The target is a bacterial cold shock domain-containing protein, and the binder is a 65-residue minibinder.

Target sequence: MRLKGKVKWFDSKKGYGFITREDGQGDVFVHWSEVKSEGFKTLVQGEEVEFSLKEDPKGVKAVEVERLAPPASPRPRQQQRPQARSGRGAPRGRR

Starting binder sequence: SEREVVRRVLDMLSSRASDLAFMKMYIIRNAPPGSPLAQRLIDILEREYDETLEMIDILKRYLAQ

Predicted starting complex, target first:
Amino acid sequence: MRLKGKVKWFDSKKGYGFITREDGQGDVFVHWSEVKSEGFKTLVQGEEVEFSLKEDPKGVKAVEVERLAPPASPRPRQQQRPQARSGRGAPRGRR
Amino acid sequence: SEREVVRRVLDMLSSRASDLAFMKMYIIRNAPPGSPLAQRLIDILEREYDETLEMIDILKRYLAQ
């Protein structure tokens, strides 16, 4: 069963934090070792995630945590065809 | 091989680190404020967590060579 939530806080030095569940049932613990990612196993505050709960005699924690999508940043249009240029030619007209 | 053993131990240490941090946060959130027993356990768990992270760092550096 997959749940959604937002990262409430994550300490990048210690490697753990909490996710606020969208179902209103409070916060759930997450450790970096449970993050499904090849590269950086860190989370960013406010990031939307999908996860499963692991029921443990000690309590409940998030496992198999996946980022849904990183927030889009405003980017200079550079890799897709340069903004609708009035023709073709160089990306910069002032040289 | 030594690298395979290190990788497996690294996985085990990562799981241990998760459990230690979980237990520490569980006590912080559920124990009565000012409990001397809770404070002692939290201090011990934090120390063990830091030591576990140190071992993880050592093994990660080994695997990165």

The structures here are computed, and so are the verdicts: each rests on predicted interface scores, not on measured affinities.

The parent is always the best design so far, and at first that is the starting design. The first variant carries two changes, F22L on the binder's helix 1 and Y49Q on its helix 2. In the parent, Phe22 packs against the target's Phe29, Lys58, Gly59 and Lys61. Tyr49 packs on the target's Tyr16 and His31, hydrogen-bonds to His31, and reaches the backbone of Lys14 with a second hydrogen bond. Is predicted complex formation with the target favoured or disfavoured by F22L plus Y49Q?

Result: Disfavoured, and by a large predicted margin. The model no longer places the binder with confidence, so new contacts cannot be read. One plausible reason is that glutamine has no aromatic ring to lay against the target's Tyr16 and His31. The parent stays as it was.

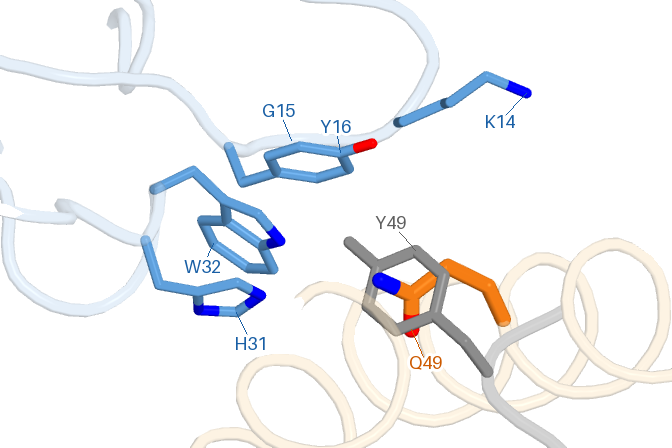
Close-up of Y49Q with the target's Lys14, Gly15, Tyr16, His31 and Trp32, showing the old side chain in gray, the new one in orange and the target's residues in blue. Only one of the repeated predictions is pictured each time, with dashes for its possible hydrogen bonds; a bond that most other predictions lack is treated as absent in the text.

The next variant changes two helix 1 residues, S18Q and A21Y. The parent's Ser18 packs on the target's His31 and hydrogen-bonds to its Lys61, while the small Ala21 sits against the target's Tyr16 and Phe29. Is predicted binding worse or better with this pair?

Result: Worse, by a wide predicted margin, with no reliable placement to inspect. Tyrosine is far larger than alanine, so crowding at position 21 is a reasonable inference, though S18Q may share the blame. The parent is kept.

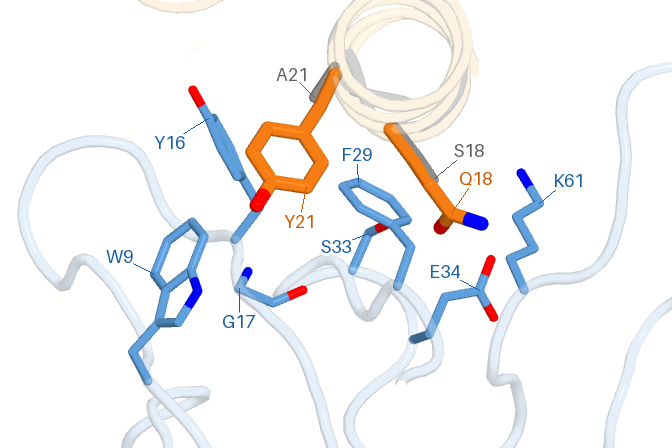
Close-up of S18Q and A21Y, laid onto the parent's pose, with the target's Trp9, Tyr16, Gly17, Phe29, Ser33, Glu34 and Lys61.

Now take A21E with K24A, again on helix 1. Ala21 touches the target's Tyr16 and Phe29, and Lys24 hydrogen-bonds to that same Tyr16. After both changes, how well is this binder predicted to bind?

Result: Probably much less well than before. The predicted pose loses its certainty, and the new contacts with it. Glutamate probably suits position 21 poorly, being both bulkier than alanine and charged beside two aromatic residues. The loss of Lys24's hydrogen bond could also matter, and this variant cannot separate the two. The parent does not change.

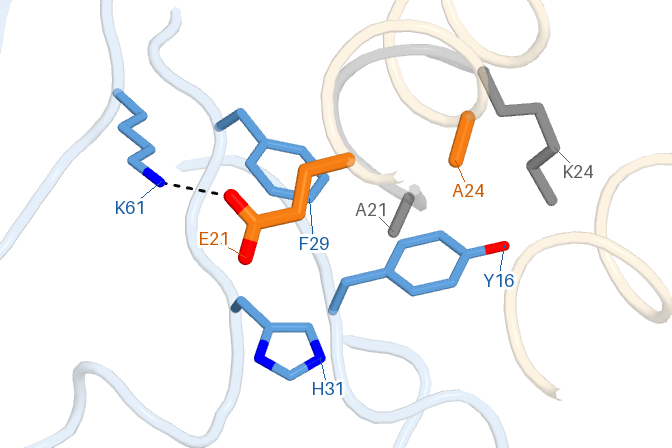
Close-up of A21E and K24A with the target's Tyr16, Phe29, His31 and Lys61.

Here A21I is joined by K60Q. Isoleucine is greasy, as the target's Tyr16 and Phe29 might seem to invite. Lys60, near the end of helix 2, only brushes the target's Trp32. True or false: these changes would boost the binder's predicted affinity for the target.

Result: False; predicted affinity goes down sharply, and the binder has no dependable position on the target. Since isoleucine is hydrophobic, its extra size is the likelier problem at position 21, if that change is the cause. The parent carries on unaltered.

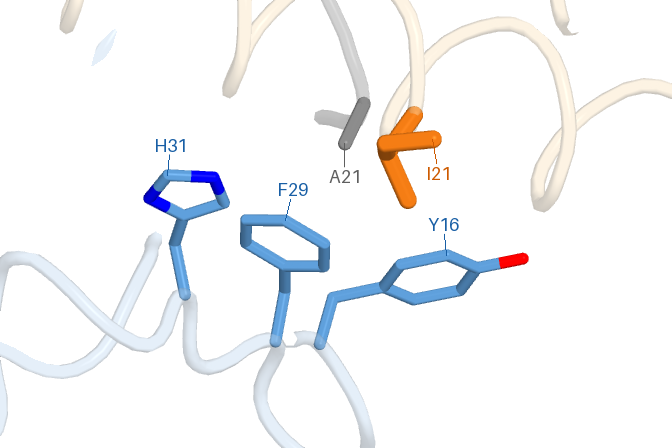
Close-up of A21I with the target's Tyr16, Phe29 and His31.

Four helix 1 changes come together next: S14Y, S18V, A21P and M25E. Ser14 grazes the target's His31, Trp32 and Ser33. Ser18 and Ala21 make the contacts already described. Met25 packs among four aromatic residues of the target, Trp9, Tyr16, Phe18 and Phe29. Assess whether this variant is likely to gain or lose predicted affinity.

Result: Likely to lose a great deal of it, according to the model, which cannot settle on a pose. M25E puts a negative charge where the surroundings are aromatic, a probable contributor, but four changes at once leave the cause open. None is carried forward.

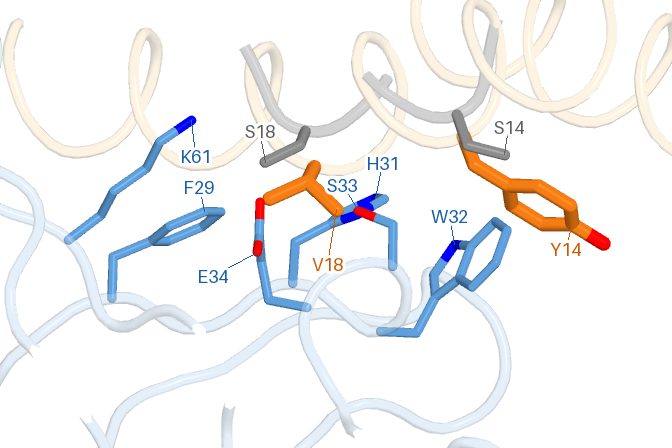
Close-up of S14Y and S18V, laid onto the parent's pose, with the target's Phe29, His31, Trp32, Ser33, Glu34 and Lys61.

The following variant pairs S18V with F22T. Ser18 contributes its contact with the target's His31 and its hydrogen bond to Lys61; Phe22 covers the target's Phe29, Lys58, Gly59 and Lys61. True or false: this variant would outperform the parent in predicted binding.

Result: False, it would underperform badly by prediction. Its contacts are too uncertain to describe. Threonine is smaller and more polar than phenylalanine, so it probably covers less of that four-residue patch. The parent remains in place.

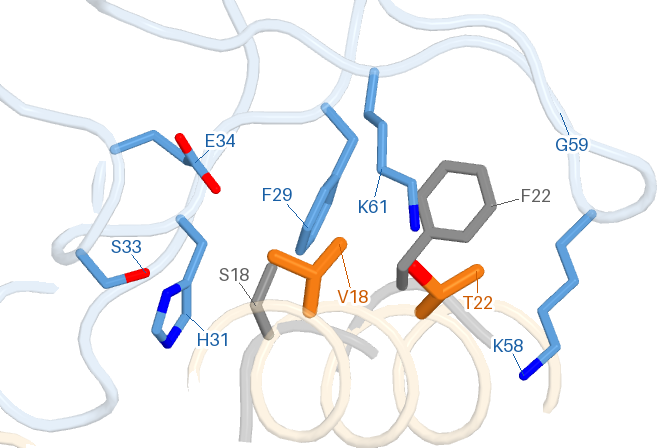
Close-up of S18V and F22T with the target's Phe29, His31, Ser33, Glu34, Lys58, Gly59 and Lys61.

A17L and D19S on helix 1 now meet D50E and L53V on helix 2. Ala17 lightly touches the target's His31, and Leu53 its Trp32. Asp19 forms a salt bridge with the target's Lys61, and Asp50 forms one with its Lys14. Is predicted complex formation favoured or disfavoured by the four changes?

Result: Strongly disfavoured in the prediction, again without a trustworthy pose. D50E even preserves the negative charge, and the parent's contacts do not show which change does the damage. All four are dropped.

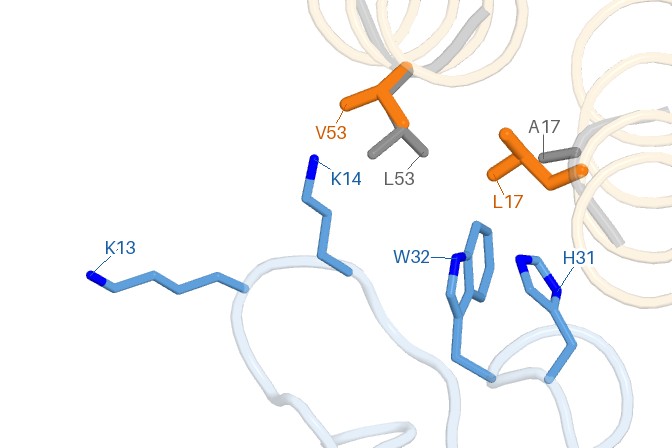
Close-up of A17L and L53V, laid onto the parent's pose, with the target's Lys13, Lys14, His31 and Trp32.

Another set of four follows: S18A, K24E, L53F and K60M. In the parent, Ser18 contacts the target's His31 and Lys61, Lys24 hydrogen-bonds to Tyr16, and Leu53 and Lys60 lie at the fringe of Trp32. Is predicted binding worse or better with this set?

Result: Worse, and greatly so in the model's estimate, with the binder's placement left unresolved. K24E reverses the charge at a residue that bonds to the target, which may hurt, but nothing here isolates it. The parent is retained.

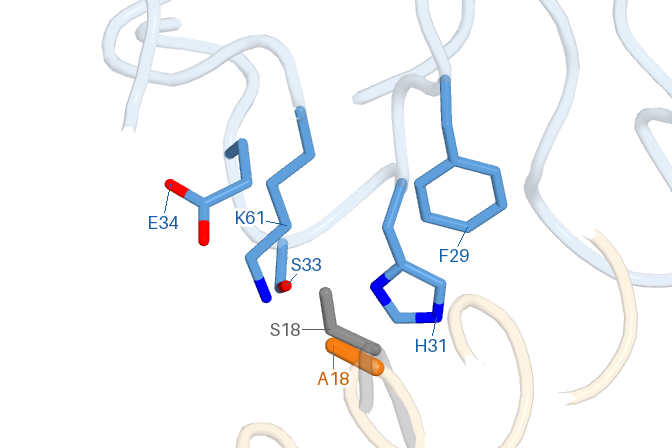
Close-up of S18A, laid onto the parent's pose, with the target's Phe29, His31, Ser33, Glu34 and Lys61.

This variant has D19N on helix 1 and I44R on helix 2. Asp19 holds the target's Lys61 through a salt bridge; Ile44 has no steady contact with the target. After these changes, how well is the binder predicted to bind?

Result: Probably better than before, by prediction. Asn19 still hydrogen-bonds to the target's Lys61, though without a charge. Phe22 now also packs on the target's Asp56, and the binder's Tyr26 on its Lys58, while Ser18 gives up its hydrogen bond to Lys61. Arg44 touches nothing steadily, so the contacts do not fully explain the gain. Both changes are carried forward into a new parent.

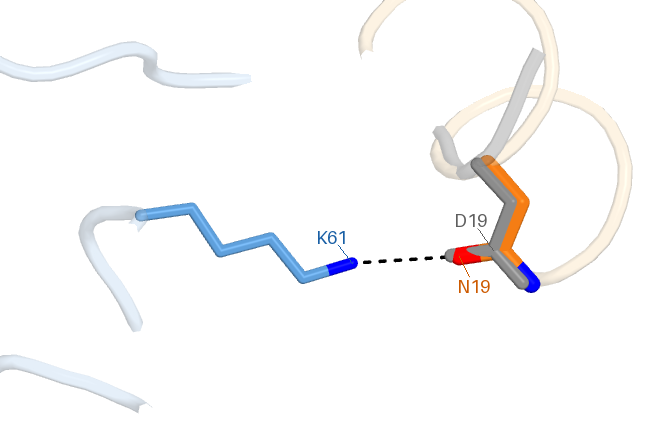
Close-up of D19N with the target's Lys61.

On this new parent, S18I and M25F are tried together. Ser18 packs on the target's His31, and Met25 sits against Trp9, Tyr16, Phe18 and Phe29. True or false: the pair would boost the binder's predicted affinity.

Result: False; predicted affinity falls steeply. Yet the local contacts look good: Ile18 reaches the target's His31, Ser33 and Glu34, and Phe25 keeps all four of Met25's partners. The binder does lose Asn19's hydrogen bond to Lys61, Arg29's packing on Phe18 and Ile56's packing on Trp32. Those losses may contribute, but they hardly account for so large a drop. The parent stands.

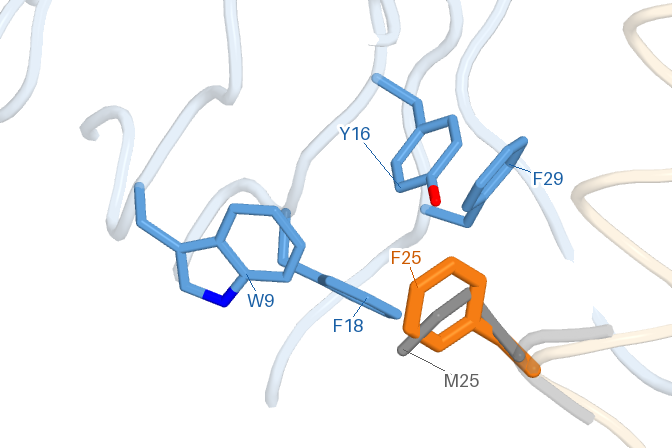
Close-up of M25F with the target's Trp9, Tyr16, Phe18 and Phe29.

S18A, M23I and M25Q on helix 1 are next combined with Y49R on helix 2. Met23 packs on the target's Lys58, and Met25 among its four aromatics. Ser18 rests on His31, where Tyr49 also packs and bonds; Tyr49 touches the target's Lys14 and Tyr16 too. Is this variant likely to gain or lose predicted affinity?

Result: Likely to lose it, and heavily, with no pose the model stands behind. Y49R would bring a positive charge close to the target's positive Lys14, a likely source of repulsion, though three other changes accompany it. The parent is unchanged.

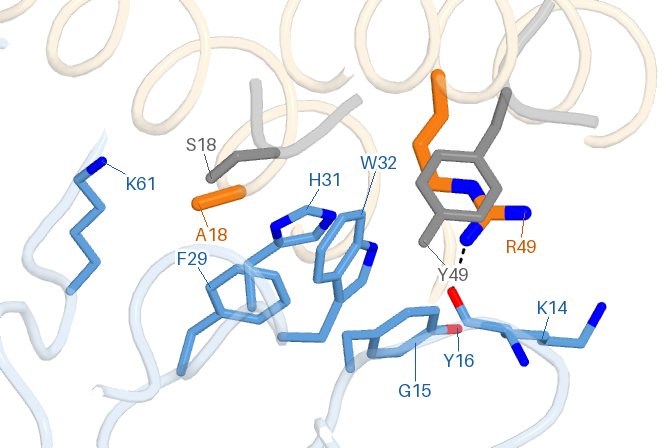
Close-up of S18A and Y49R with the target's Lys14, Gly15, Tyr16, Phe29, His31, Trp32 and Lys61.

Consider F22H with E46V. Phe22 now covers the target's Phe29, Asp56, Lys58, Gly59 and Lys61, and Glu46 on helix 2 forms a salt bridge with its Lys14. True or false: this variant would outperform the parent in predicted binding.

Result: False, it would underperform, though the predicted loss is less drastic than a collapse. His22 keeps only the target's Phe29 and Lys58, Val46 has no steady contact, and Asn19's bond to Lys61 disappears. The uncharged valine cannot replace Glu46's salt bridge, which probably adds to the cost of the thinner contact at position 22. Neither change is kept.

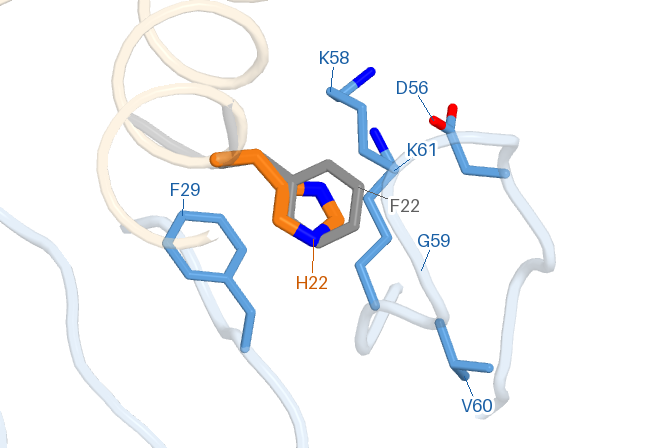
Close-up of F22H with the target's Phe29, Asp56, Lys58, Gly59, Val60 and Lys61.

Four changes arrive together: A17S, F22M and M25F on helix 1, and E46D on helix 2. Ala17 skims the target's His31, Phe22 covers its five-residue patch, Met25 packs among the four aromatics, and Glu46 pairs with Lys14. Is predicted complex formation favoured or disfavoured?

Result: Favoured, in the model's view. Ser17 gains a hydrogen bond to the target's His31, Met22 holds every contact Phe22 had, and Phe25 matches Met25. Asp46 merely grazes Lys14 and Tyr16. Elsewhere, Ser14 now packs on Trp32 and Leu53 on Lys14, while Asn19's bond to Lys61 and Arg29's packing on Phe18 are lost. The new polar contact at Ser17 may help, but credit belongs to the set. All four enter the parent.

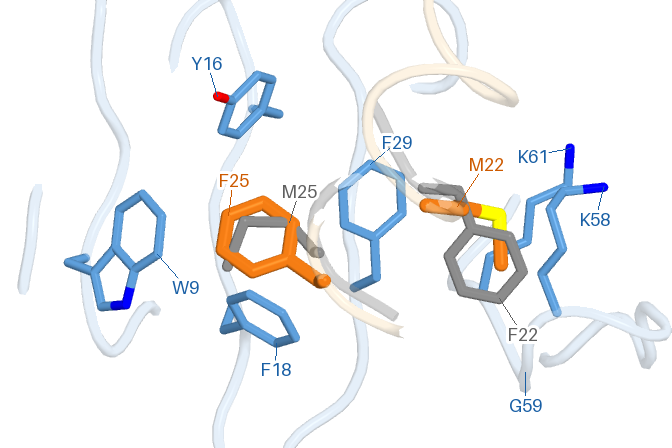
Close-up of F22M and M25F with the target's Tyr16, Trp9, Phe18, Phe29, Lys58, Gly59 and Lys61.

Starting from that parent, the next variant has S17W, S18T and M22H on helix 1 and I56F on helix 2. Ser17 hydrogen-bonds to the target's His31, on which Ser18 also packs. Met22 covers Phe29, Asp56, Lys58, Gly59 and Lys61, and Ile56 rests on Trp32. Is predicted binding worse or better?

Result: Worse, by a large predicted margin, and the variant's contacts cannot be read with confidence. Tryptophan is much bulkier than serine, so S17W may well crowd the site, but the four changes cannot be untangled. The parent is left alone.

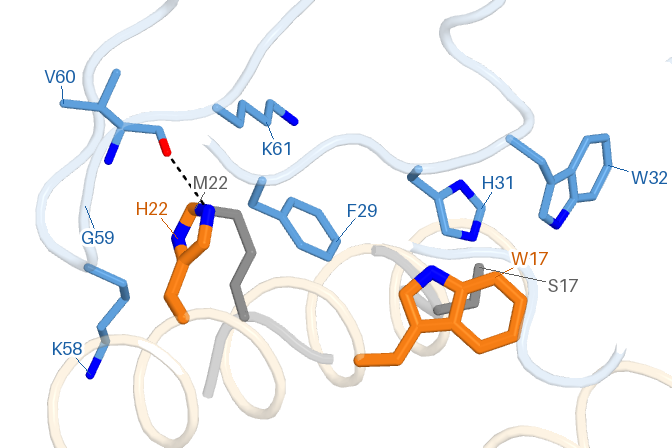
Close-up of S17W and M22H with the target's Phe29, His31, Trp32, Lys58, Gly59, Val60 and Lys61.

S15E and S18I make the next pair. Ser15 has no steady contact with the target, and Ser18 packs on its His31. After these changes, how well is the binder predicted to bind?

Result: Probably about as well as before, as the model sees it. Ile18 still packs on the target's His31, Glu15 touches nothing steadily, and Ser14 loses its packing on Trp32. With the main contact preserved, a level outcome is unsurprising. The parent keeps its serines.

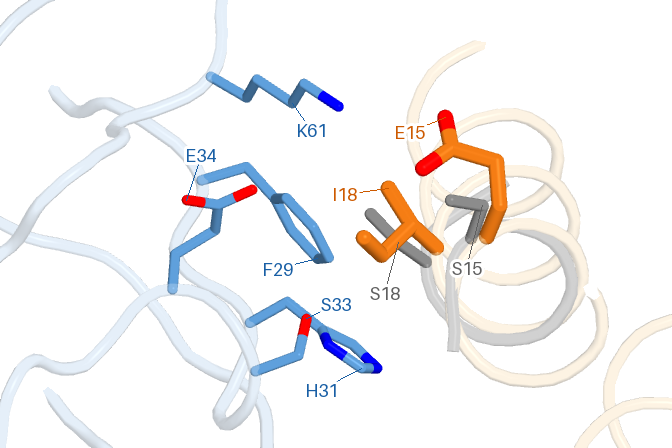
Close-up of S15E and S18I with the target's Phe29, His31, Ser33, Glu34 and Lys61.

Two changes to glycine follow, A21G and L53G. Ala21 packs on the target's Tyr16 and Phe29, and Leu53 on its Lys14 and Trp32. True or false: removing these side chains would boost predicted affinity.

Result: False; predicted affinity stays level. Gly21 just grazes the target's Phe29, Gly53 has no steady contact, and Ser14 no longer packs on Trp32. Ser18 regains a hydrogen bond to Lys61, which perhaps offsets part of what is lost. The parent is not replaced.

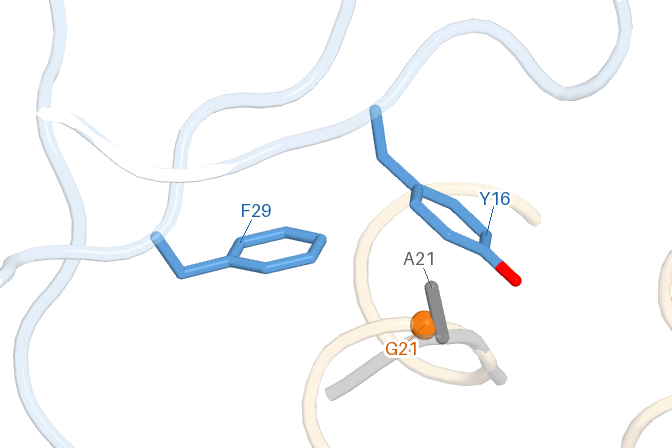
Close-up of A21G with the target's Tyr16 and Phe29.

This variant combines S14I and S18I on helix 1 with L53M and K60Q on helix 2. Ser14 packs on the target's Trp32, Ser18 on His31, and Leu53 on Lys14 and Trp32, while Lys60 lightly touches Trp32. Is it likely to gain or lose predicted affinity?

Result: Likely to gain it, by prediction. Ile14 and Ile18 keep their serines' partners, Met53 keeps Trp32 but leaves Lys14, and Gln60 still skims Trp32. The larger hydrophobic side chains probably cover the target's Trp32 and His31 better, though the gain belongs to all four changes together. They are carried forward.

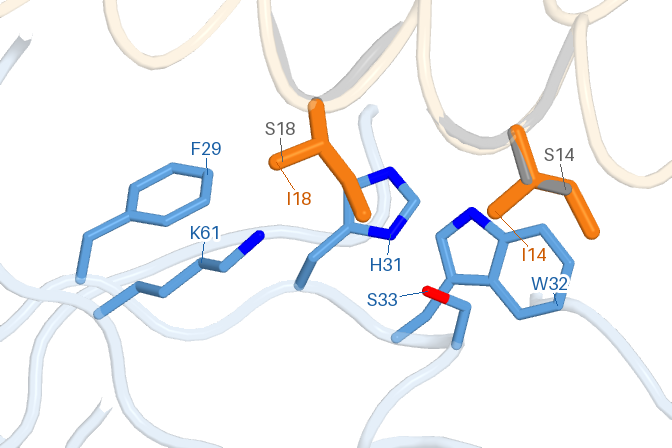
Close-up of S14I and S18I, with the old binder laid onto the new pose, and the target's Phe29, His31, Trp32, Ser33 and Lys61.

This last variant is the best design overall, predicted to be far better than the starting one.

Final binder sequence: SEREVVRRVLDMLISRSINLAMMKFYIIRNAPPGSPLAQRLIDRLDREYDETMEMIDILQRYLAQ

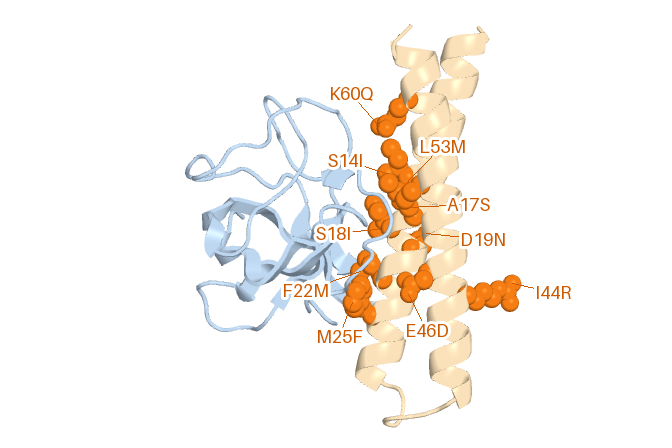
The whole final complex, with the target in pale blue, the binder in pale orange and the side chains that differ from the start as orange spheres.

What do the predictions favor against this target? At the centre of helix 1, they favor a large hydrophobic residue at position 25, facing the target's Trp9, Tyr16, Phe18 and Phe29. Methionine and phenylalanine both make those contacts, though phenylalanine fares well in one combination and badly in another; glutamate and glutamine appear only in failures. Position 22 favors methionine or phenylalanine across the Phe29 to Lys61 patch, while leucine, threonine and histidine all come with losses. Position 21 favors something small: alanine is retained, glycine is tolerated, and tyrosine, glutamate, isoleucine and proline each accompany a large loss.

Towards the target's His31 and Trp32, serine at 17 and isoleucine at 14 and 18 belong to the best design. Isoleucine at 18 does depend on its company, since it also appears in a poor variant. On helix 2, Tyr49 looks valuable for its ring and its hydrogen bonds, and Asp50 for its salt bridge with the target's Lys14. Met53 and Ile56 supply hydrophobic cover for Trp32. Lys24, which bonds to Tyr16, is best left alone.

The things to avoid, then, are bulk at position 21, charge at position 25 and the loss of Tyr49's aromatic ring. Most variants mix several changes, so these are leanings rather than proofs, and only experiment can show whether any of these designs binds.